Scientist: What surface does this antibody Fv cover on the mitochondrial protein preY?

Colleague: A patch of hydrophobic loop and strand residues, bordered by charged side chains. The structures and every shift in binding are predictions, not measurements.

Scientist: The target is: MVKGGGLMKQVVFNKSLLQYLACPLSKEPLRYCEKSQELVSDAIGVAYPIIDGIPCLKPMRGRIIDSSKAEPSSAK

The starting binder is: VH: QVQLQQSGAELVRPGTSVKVSCKASGYDFAASRMEWIKQRPGQGLEWIGVIHAALDYINYNEKFRVKATLTADKSSSTAYMQLSSLTSDDSAVYFCARYPFDYWGQGTLVTVSA VL: DIVMTQAAPSVPVTPGESVSISCRSSKSLQDGNDPAYLFWFLQRPGQSPQVLIYRTSTRASGVPDRFSGSGSGTAFTLRISRVEAEDVGVYYCMQGTESPFTFGSGTRLEIK

In silico complex, binder last:
Amino acid sequence: MVKGGGLMKQVVFNKSLLQYLACPLSKEPLRYCEKSQELVSDAIGVAYPIIDGIPCLKPMRGRIIDSSKAEPSSAK
Amino acid sequence: QVQLQQSGAELVRPGTSVKVSCKASGYDFAASRMEWIKQRPGQGLEWIGVIHAALDYINYNEKFRVKATLTADKSSSTAYMQLSSLTSDDSAVYFCARYPFDYWGQGTLVTVSA
Amino acid sequence: DIVMTQAAPSVPVTPGESVSISCRSSKSLQDGNDPAYLFWFLQRPGQSPQVLIYRTSTRASGVPDRFSGSGSGTAFTLRISRVEAEDVGVYYCMQGTESPFTFGSGTRLEIK
């Protein structure tokens, strides 16, 4: 929560939403990874970023989980 | 009924190239990762690299970055691996497998002989 | 690269007995509180590898419950209870935590 121009509140992903979400590529359930702030498809080894508490579930935002690089084409 | 069907055995000379194919059926090829693995006779398994057709993603084990080139044709659901500048160390069985390695191709024997 | 070590190159077993196959990684595979990306494969003679276990302890479809996986950090174990003749082959562990994926050198299970 922001008070008088201090540090901006970090929006946290609502984990209760997991039951309504599916991987846009595999169509299988997603797993929340708090450490990386991602939703992970273990079925295809792809993770999707959570930005400001909002999952970015577009296929092009998928990151190969064993990659050390940021996703170059998924700017959102 | 997932199936990965690889191209047949290759007997080739040193210094040439070979292209191994892996045709997928029974699942959404473009939405999945395809992995390539090398096995030399009597030796263990080495991961070569991965291609994900829908994500336009390719990554290689650094050991194979110059040796191997991975491509995919989404319209035919086929992954390819080309091996260049072949030497006897390249003689092996090569597998394709989809992540999470629940289905493997039958293997393609490549024999490099002078 | 993460080195995967299977210290035993072969393990003899009497049919009906249980056996454990060990695998160690040179670096922790820990993913917070989640199971590590640690896989077990069986390769029978003349065949492609067959996944038995993924993510440390999850049996693949069609794999009998006498196969079980466990471990965390750098130490992992595949346990096979009531070994049968069809279990003969080479068992490999593999880490899928980071590129490049790396395999152990294999442990051959032999019926004595």
């Amino acid at each position: 929560m922001v008070k008088g121009g201090g540090l901006m509140k970090q929006v946290v992903f609502n984990k209760s939403l997991l039951q309504y979400l599916a991987c846009p590529l595999s169509k299988e359930p997603l797993r929340y990874c708090e450490k990386s702030q991602e939703l992970v498809s273990d079925a295809i080894g792809v993770a999707y970023p959570i930005i400001d508490g909002i999952p970015c579930l577009k296929p092009m935002r998928g990151r190969i989980i064993d990659s050390s690089k940021a996703e170059p084409s998924s700017a959102k | 009924q997932v199936q990965l069907q690889q191209s047949g055995a290759e007997l080739v000379r040193p210094g040439t190239s070979v292209k191994v194919s892996c045709k997928a059926s029974g699942y959404d090829f473009a939405a999945s990762r395809m992995e390539w693995i090398k096995q030399r006779p009597g030796q263990g398994l080495e991961w070569i690299g991965v291609i994900h057709a829908a994500l336009d993603y390719i990554n290689y084990n650094e050991k194979f970055r110059v040796k191997a080139t991975l491509t995919a044709d989404k319209s035919s659901s086929t992954a390819y691996m080309q091996l260049s500048s072949l030497t006897s160390d390249d003689s092996a069985v090569y597998f394709c497998a989809r992540y999470p390695f629940d289905y493997w191709g039958q293997g393609t024997l490549v024999t490099v002989s002078a | 690269d993460i080195v995967m070590t299977q210290a035993a190159p072969s393990v003899p077993v009497t049919p009906g007995e249980s056996v454990s196959i060990s695998c160690r990684s040179s670096k922790s595979l820990q993913d917070g509180n989640d199971p590590a990306y640690l896989f077990w494969f069986l390769q029978r003679p003349g065949q492609s590898p067959q996944v038995l276990i993924y993510r440390t302890s999850t049996r693949a479809s069609g794999v009998p419950d006498r196969f079980s996986g466990s471990g965390s950090g750098t130490a992992f174990t595949l346990r096979i209870s009531r070994v049968e003749a069809e279990d003969v082959g080479v068992y490999y562990c593999m880490q899928g935590t980071e590129s490049p994926f790396t395999f152990g050198s294999g442990t051959r299970l032999e019926i004595k």

Colleague: Numbering runs sequentially along each chain, and residues without a heavy-chain or light-chain label are the target's. Each variant is built on and compared with the template, the best design so far.

Scientist: Light-chain Asp31 grazes Cys33, while light-chain Pro35 has no steady contact. After Asp31Tyr and Pro35Lys, is predicted binding more or less avid?

Colleague: More avid, it seems, so this becomes the template. The tyrosine rests against Cys33 and hydrogen-bonds to Glu38 and Arg63, while the lysine finds no partner. The tyrosine's reach may explain the gain, though neither change is tested alone.

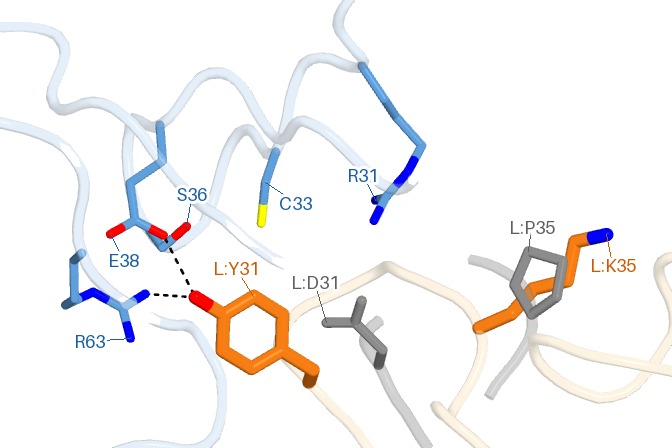
Light-chain Asp31Tyr and Pro35Lys near Cys33, Glu38 and Arg63, with old side chains gray, new ones orange and target residues blue. Each close-up shows one of several predicted models, with close polar atoms joined by dashes; the text follows the consensus of the predictions, so the two can differ.

Scientist: Heavy-chain Ala31 and Leu55 both touch Leu25. Do Ala31Trp and Leu55Phe strengthen the modelled hold?

Colleague: No, it gets much weaker, with no reliable placement on the target. Two bulky rings may crowd Leu25.

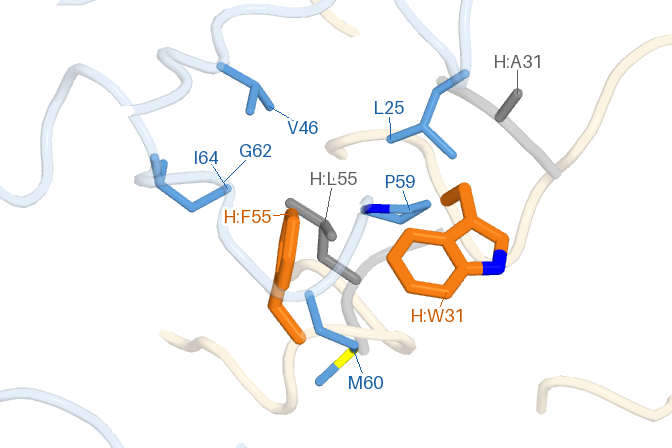
Heavy-chain Ala31Trp and Leu55Phe near Leu25, Pro59 and Ile64.

Scientist: Heavy-chain Asn59 has no lasting contact, and heavy-chain Pro100 brushes Asp42 and Ala43. Is Asn59Glu with Pro100His predicted to be better, worse or the same?

Colleague: Far worse, and the binding position is uncertain. Losing proline might reshape CDR-H3, but the glutamate could also contribute.

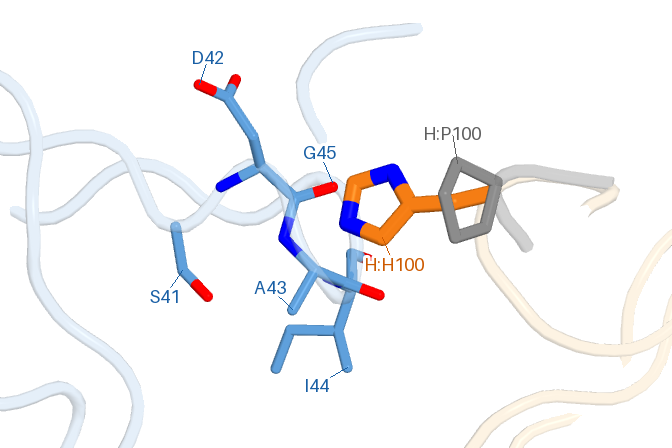
Heavy-chain Pro100His near Asp42 and Ala43, overlaid on the earlier design's pose.

Scientist: Heavy-chain Ala53 has no steady target contact. What does Ala53Leu do to predicted binding?

Colleague: It appears tighter, and the change is kept. The leucine makes no steady contact either, but heavy-chain Arg33 and His52 gain hydrogen bonds to the Ile44 backbone, and the histidine also nestles against that residue. The effect is probably indirect, through the shape of CDR-H2.

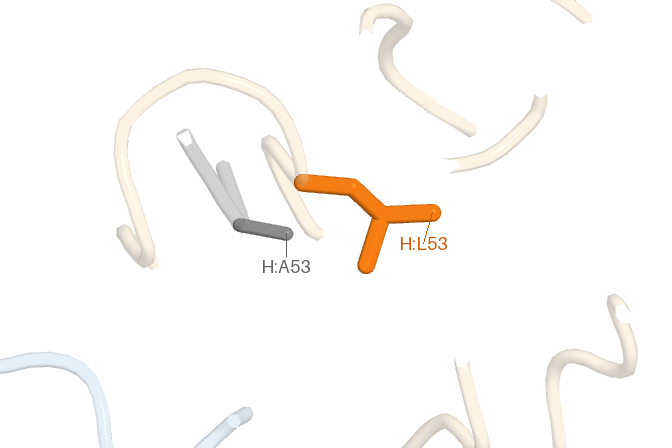
Heavy-chain Ala53Leu, with no target residue close enough to draw.

Scientist: Light-chain Asp34 forms a salt bridge with Arg31, and heavy-chain Asn59 is still unengaged. Does light-chain Asp34Gly with heavy-chain Asn59Lys strengthen the computed hold?

Colleague: No, it weakens greatly. The salt bridge disappears, and the lysine only skims Lys69. Lost attraction and added repulsion could both matter.

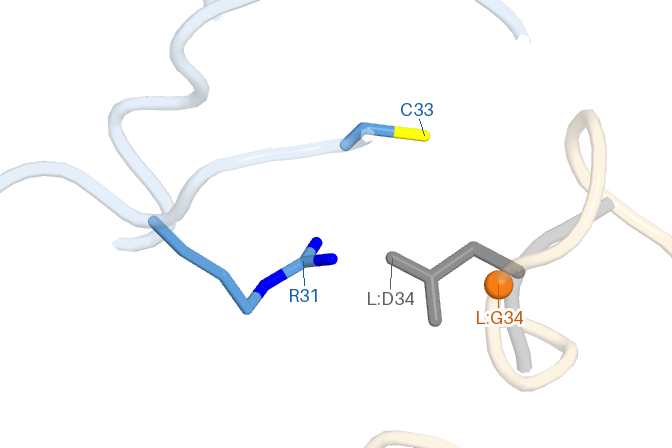
Light-chain Asp34Gly near Arg31 and Cys33.

Scientist: Heavy-chain Tyr99 lies against Ala43, Ile44 and Gly45. Light-chain Tyr37 touches Ile65 and hydrogen-bonds to Arg31 and Asp42. How do Tyr99Ile and Tyr37Asn compare with the template?

Colleague: Far worse in the prediction, with no dependable docking. Isoleucine lacks the flat ring and asparagine the reach, so either could leave a gap.

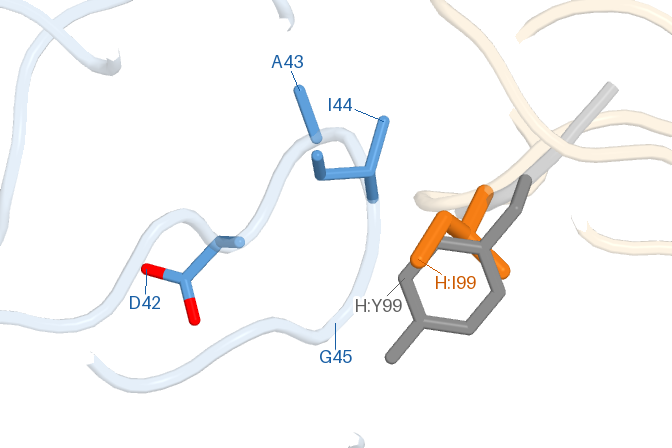
Heavy-chain Tyr99Ile near Ala43, Ile44 and Gly45.

Scientist: Heavy-chain Ala54 touches Leu25, and light-chain Gly96 just reaches Asp66. After Ala54Met and Gly96His, is modelled binding more or less avid?

Colleague: Much less, it seems, and the complex is poorly defined. Both changes add bulk where room may be scarce.

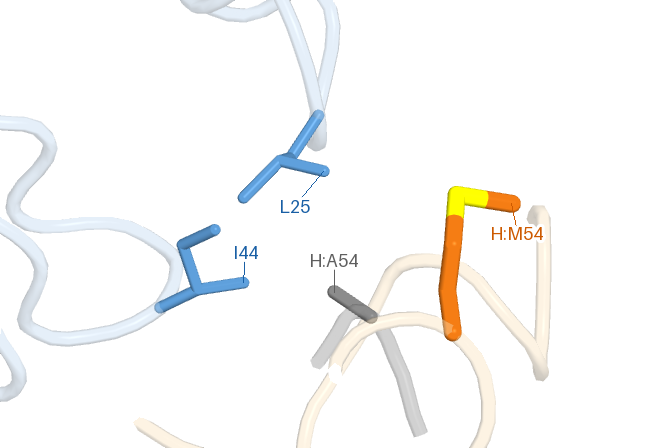
Heavy-chain Ala54Met near Leu25 and Ile44, overlaid on the earlier design's pose.

Scientist: Heavy-chain Arg33 touches Ile44, hydrogen-bonds to its backbone and pairs with Asp66. Heavy-chain Leu55 meets Leu25 and Ile64, and heavy-chain Tyr99 covers Ala43 to Gly45. Do Arg33Gln, Leu55Ile and Tyr99Asp strengthen predicted binding?

Colleague: No, it falls sharply, leaving no trustworthy arrangement. Removing a positive charge and putting an acid near Asp42 are plausible causes, but the changes can't be separated.

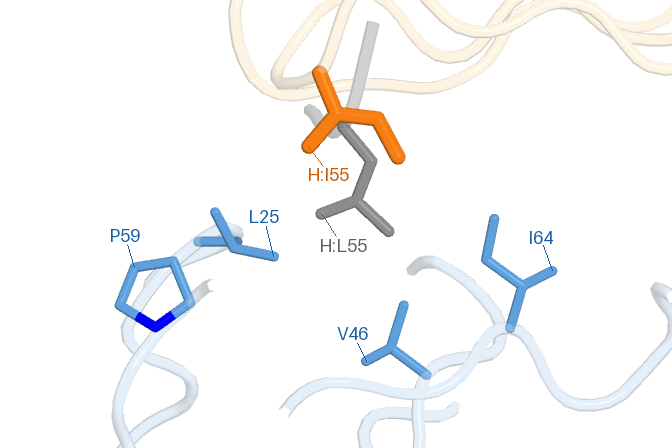
Heavy-chain Leu55Ile near Leu25 and Ile64, overlaid on the earlier design's pose.

Scientist: Light-chain Ser99 hydrogen-bonds to Asp66 through both backbone and side chain. Is Ser99Gly predicted to be better, worse or the same?

Colleague: About the same, so the template stays. Glycine keeps the backbone-to-backbone bond, suggesting the hydroxyl adds little.

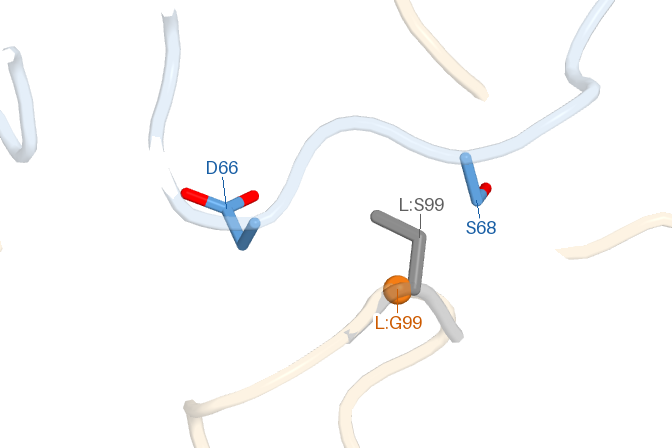
Light-chain Ser99Gly near Asp66 and Ser68.

Scientist: Light-chain Asn33 leans on Lys35. After Asn33Asp, is computed binding more or less avid?

Colleague: Apparently neither, and the change isn't kept. The aspartate still leans on Lys35, and light-chain Tyr31 settles against Arg63. No salt bridge appears, which may be why the charge brings nothing.

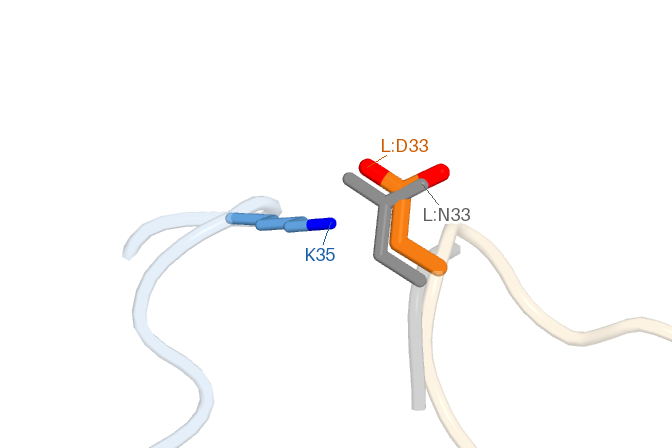
Light-chain Asn33Asp beside Lys35.

Scientist: Heavy-chain Leu55 contacts Leu25 and Ile64, while light-chain Tyr37 links Arg31, Asp42 and Ile65. Do Leu55Ile and Tyr37Glu strengthen the hold?

Colleague: No, it is predicted to be far weaker, without a convincing fit. Glutamate could repel Asp42, and isoleucine's earlier branching may suit the hydrophobic patch poorly.

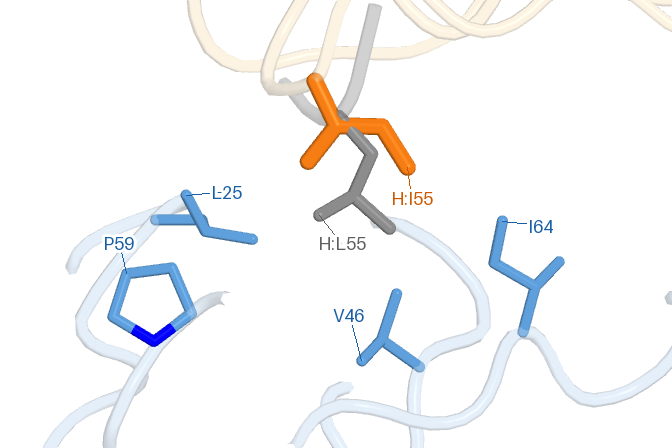
Heavy-chain Leu55Ile near Leu25, Val46, Pro59 and Ile64.

Scientist: Heavy-chain Tyr57 touches Ile64 and Ala70 and hydrogen-bonds to Ser67. Heavy-chain Arg33 engages Ile44 and Asp66, and heavy-chain Tyr99 covers Ala43 to Gly45. How does Arg33Ala with Tyr57Lys and Tyr99Asn compare?

Colleague: Far worse in the model, which can't place the binder with confidence. Shedding aromatic rings and a salt bridge together probably removes too much interface.

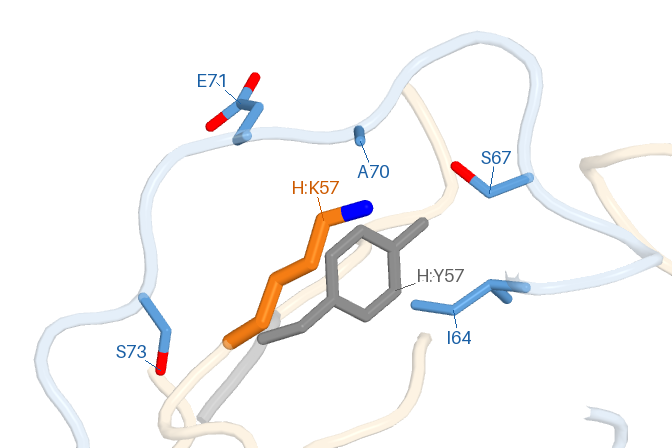
Heavy-chain Tyr57Lys near Ile64, Ser67 and Ala70, overlaid on the earlier design's pose.

Scientist: Light-chain Asp34 pairs with Arg31, and light-chain Phe101 rests on Asp66. After Asp34Arg and Phe101Asn, is predicted binding more or less avid?

Colleague: Less, it seems. The new arginine has no steady partner, while the asparagine hydrogen-bonds to Asp66. Heavy-chain Ala54 gains contact with Ile44, and heavy-chain Asp56 and Ile58 form backbone bonds with Ser73 and Glu71, respectively. These apparently don't offset the lost salt bridge or ring.

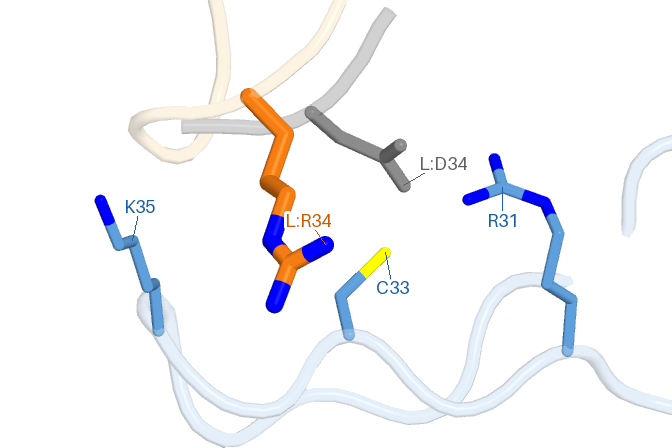
Light-chain Asp34Arg near Arg31, Cys33 and Lys35.

Scientist: Heavy-chain Asp56 lightly touches Ser73, Ala75 and Lys76, and light-chain Gly96 grazes Asp66. Do Asp56Tyr and Gly96Thr strengthen modelled binding?

Colleague: No, it drops a great deal. The tyrosine makes no lasting contact, and the threonine still only grazes Asp66. The contacts don't explain so large a loss.

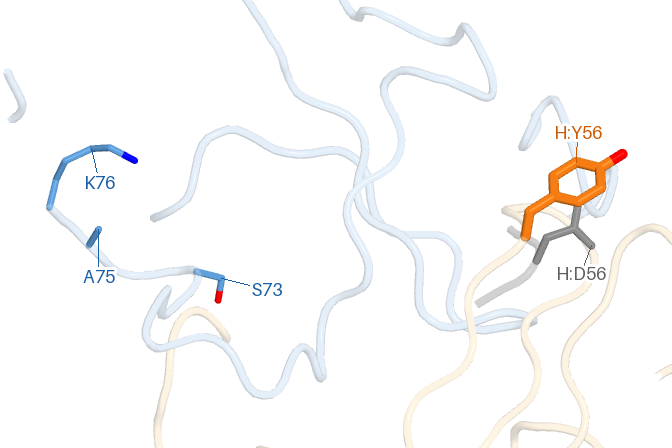
Heavy-chain Asp56Tyr near Ser73, Ala75 and Lys76.

Scientist: Heavy-chain His52 touches Ile44 and Ile64 and hydrogen-bonds to the Ile44 backbone. Light-chain Ser99 bonds to Asp66, which light-chain Phe101 also touches. Is His52Phe with Ser99Gly and Phe101Leu predicted to be better, worse or the same?

Colleague: Better, and all three are kept. The new phenylalanine gives up the hydrogen bond but contacts Leu25, Ile44, Val46 and Ile64. The glycine keeps its backbone bond, and the leucine still touches Asp66. Heavy-chain Ala31 regains Leu25, while heavy-chain Arg33 moves its backbone bond from Ile44 to Gly45 and meets Ile64. Fuller hydrophobic packing is a plausible reason, though only Ser99Gly is tested alone, with little effect.

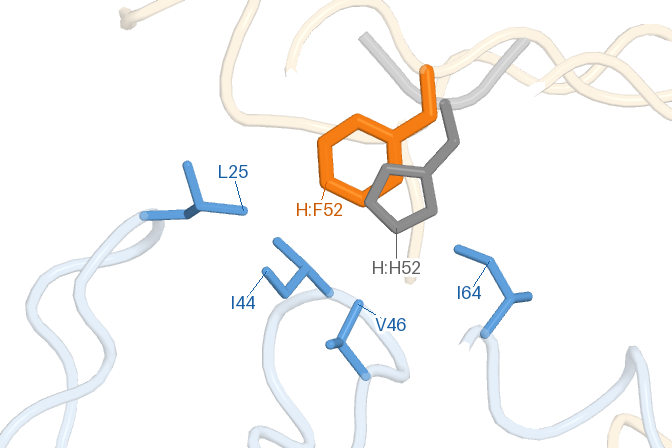
Heavy-chain His52Phe among Leu25, Ile44, Val46 and Ile64, with the old binder overlaid on the new pose.

Scientist: Which design is best overall?

Colleague: That one, predicted to bind far better than the start, with moderate confidence in its interface. It carries heavy-chain His52Phe and Ala53Leu, plus light-chain Asp31Tyr, Pro35Lys, Ser99Gly and Phe101Leu.

Its sequence is: VH: QVQLQQSGAELVRPGTSVKVSCKASGYDFAASRMEWIKQRPGQGLEWIGVIFLALDYINYNEKFRVKATLTADKSSSTAYMQLSSLTSDDSAVYFCARYPFDYWGQGTLVTVSA VL: DIVMTQAAPSVPVTPGESVSISCRSSKSLQYGNDKAYLFWFLQRPGQSPQVLIYRTSTRASGVPDRFSGSGSGTAFTLRISRVEAEDVGVYYCMQGTEGPLTFGSGTRLEIK

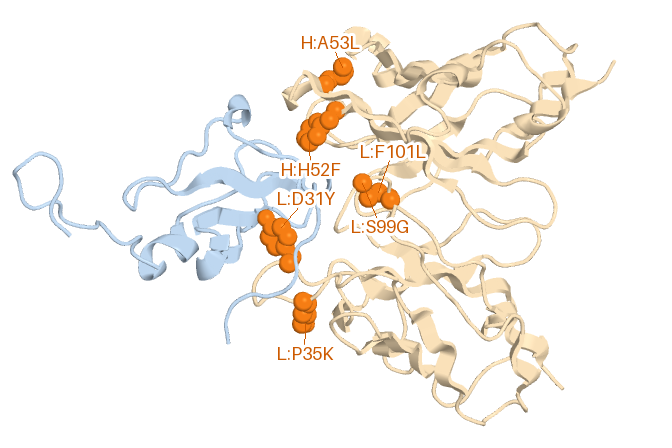
The final complex, with the target pale blue, the binder pale orange and changed side chains as orange spheres.

Scientist: So what does this target want from a binder?

Colleague: The predictions favor hydrophobic cover over Leu25, Ile44, Val46 and Ile64, supplied by heavy-chain Phe52, Leu55, Tyr57 and Tyr99, with heavy-chain Leu53 helping indirectly. They favor complementary charges too: heavy-chain Arg33 for Asp66, light-chain Asp34 for Arg31 and light-chain Arg55 for Asp42. Light-chain Tyr31 and Tyr37 combine packing with far-reaching hydrogen bonds, while light-chain position 99 seems to need only its backbone.

They disfavor breaking salt bridges, replacing the interface tyrosines, or enlarging heavy-chain Ala31, heavy-chain Ala54 or light-chain Gly96. Those warnings all come from combined changes, so each is tentative for a single position.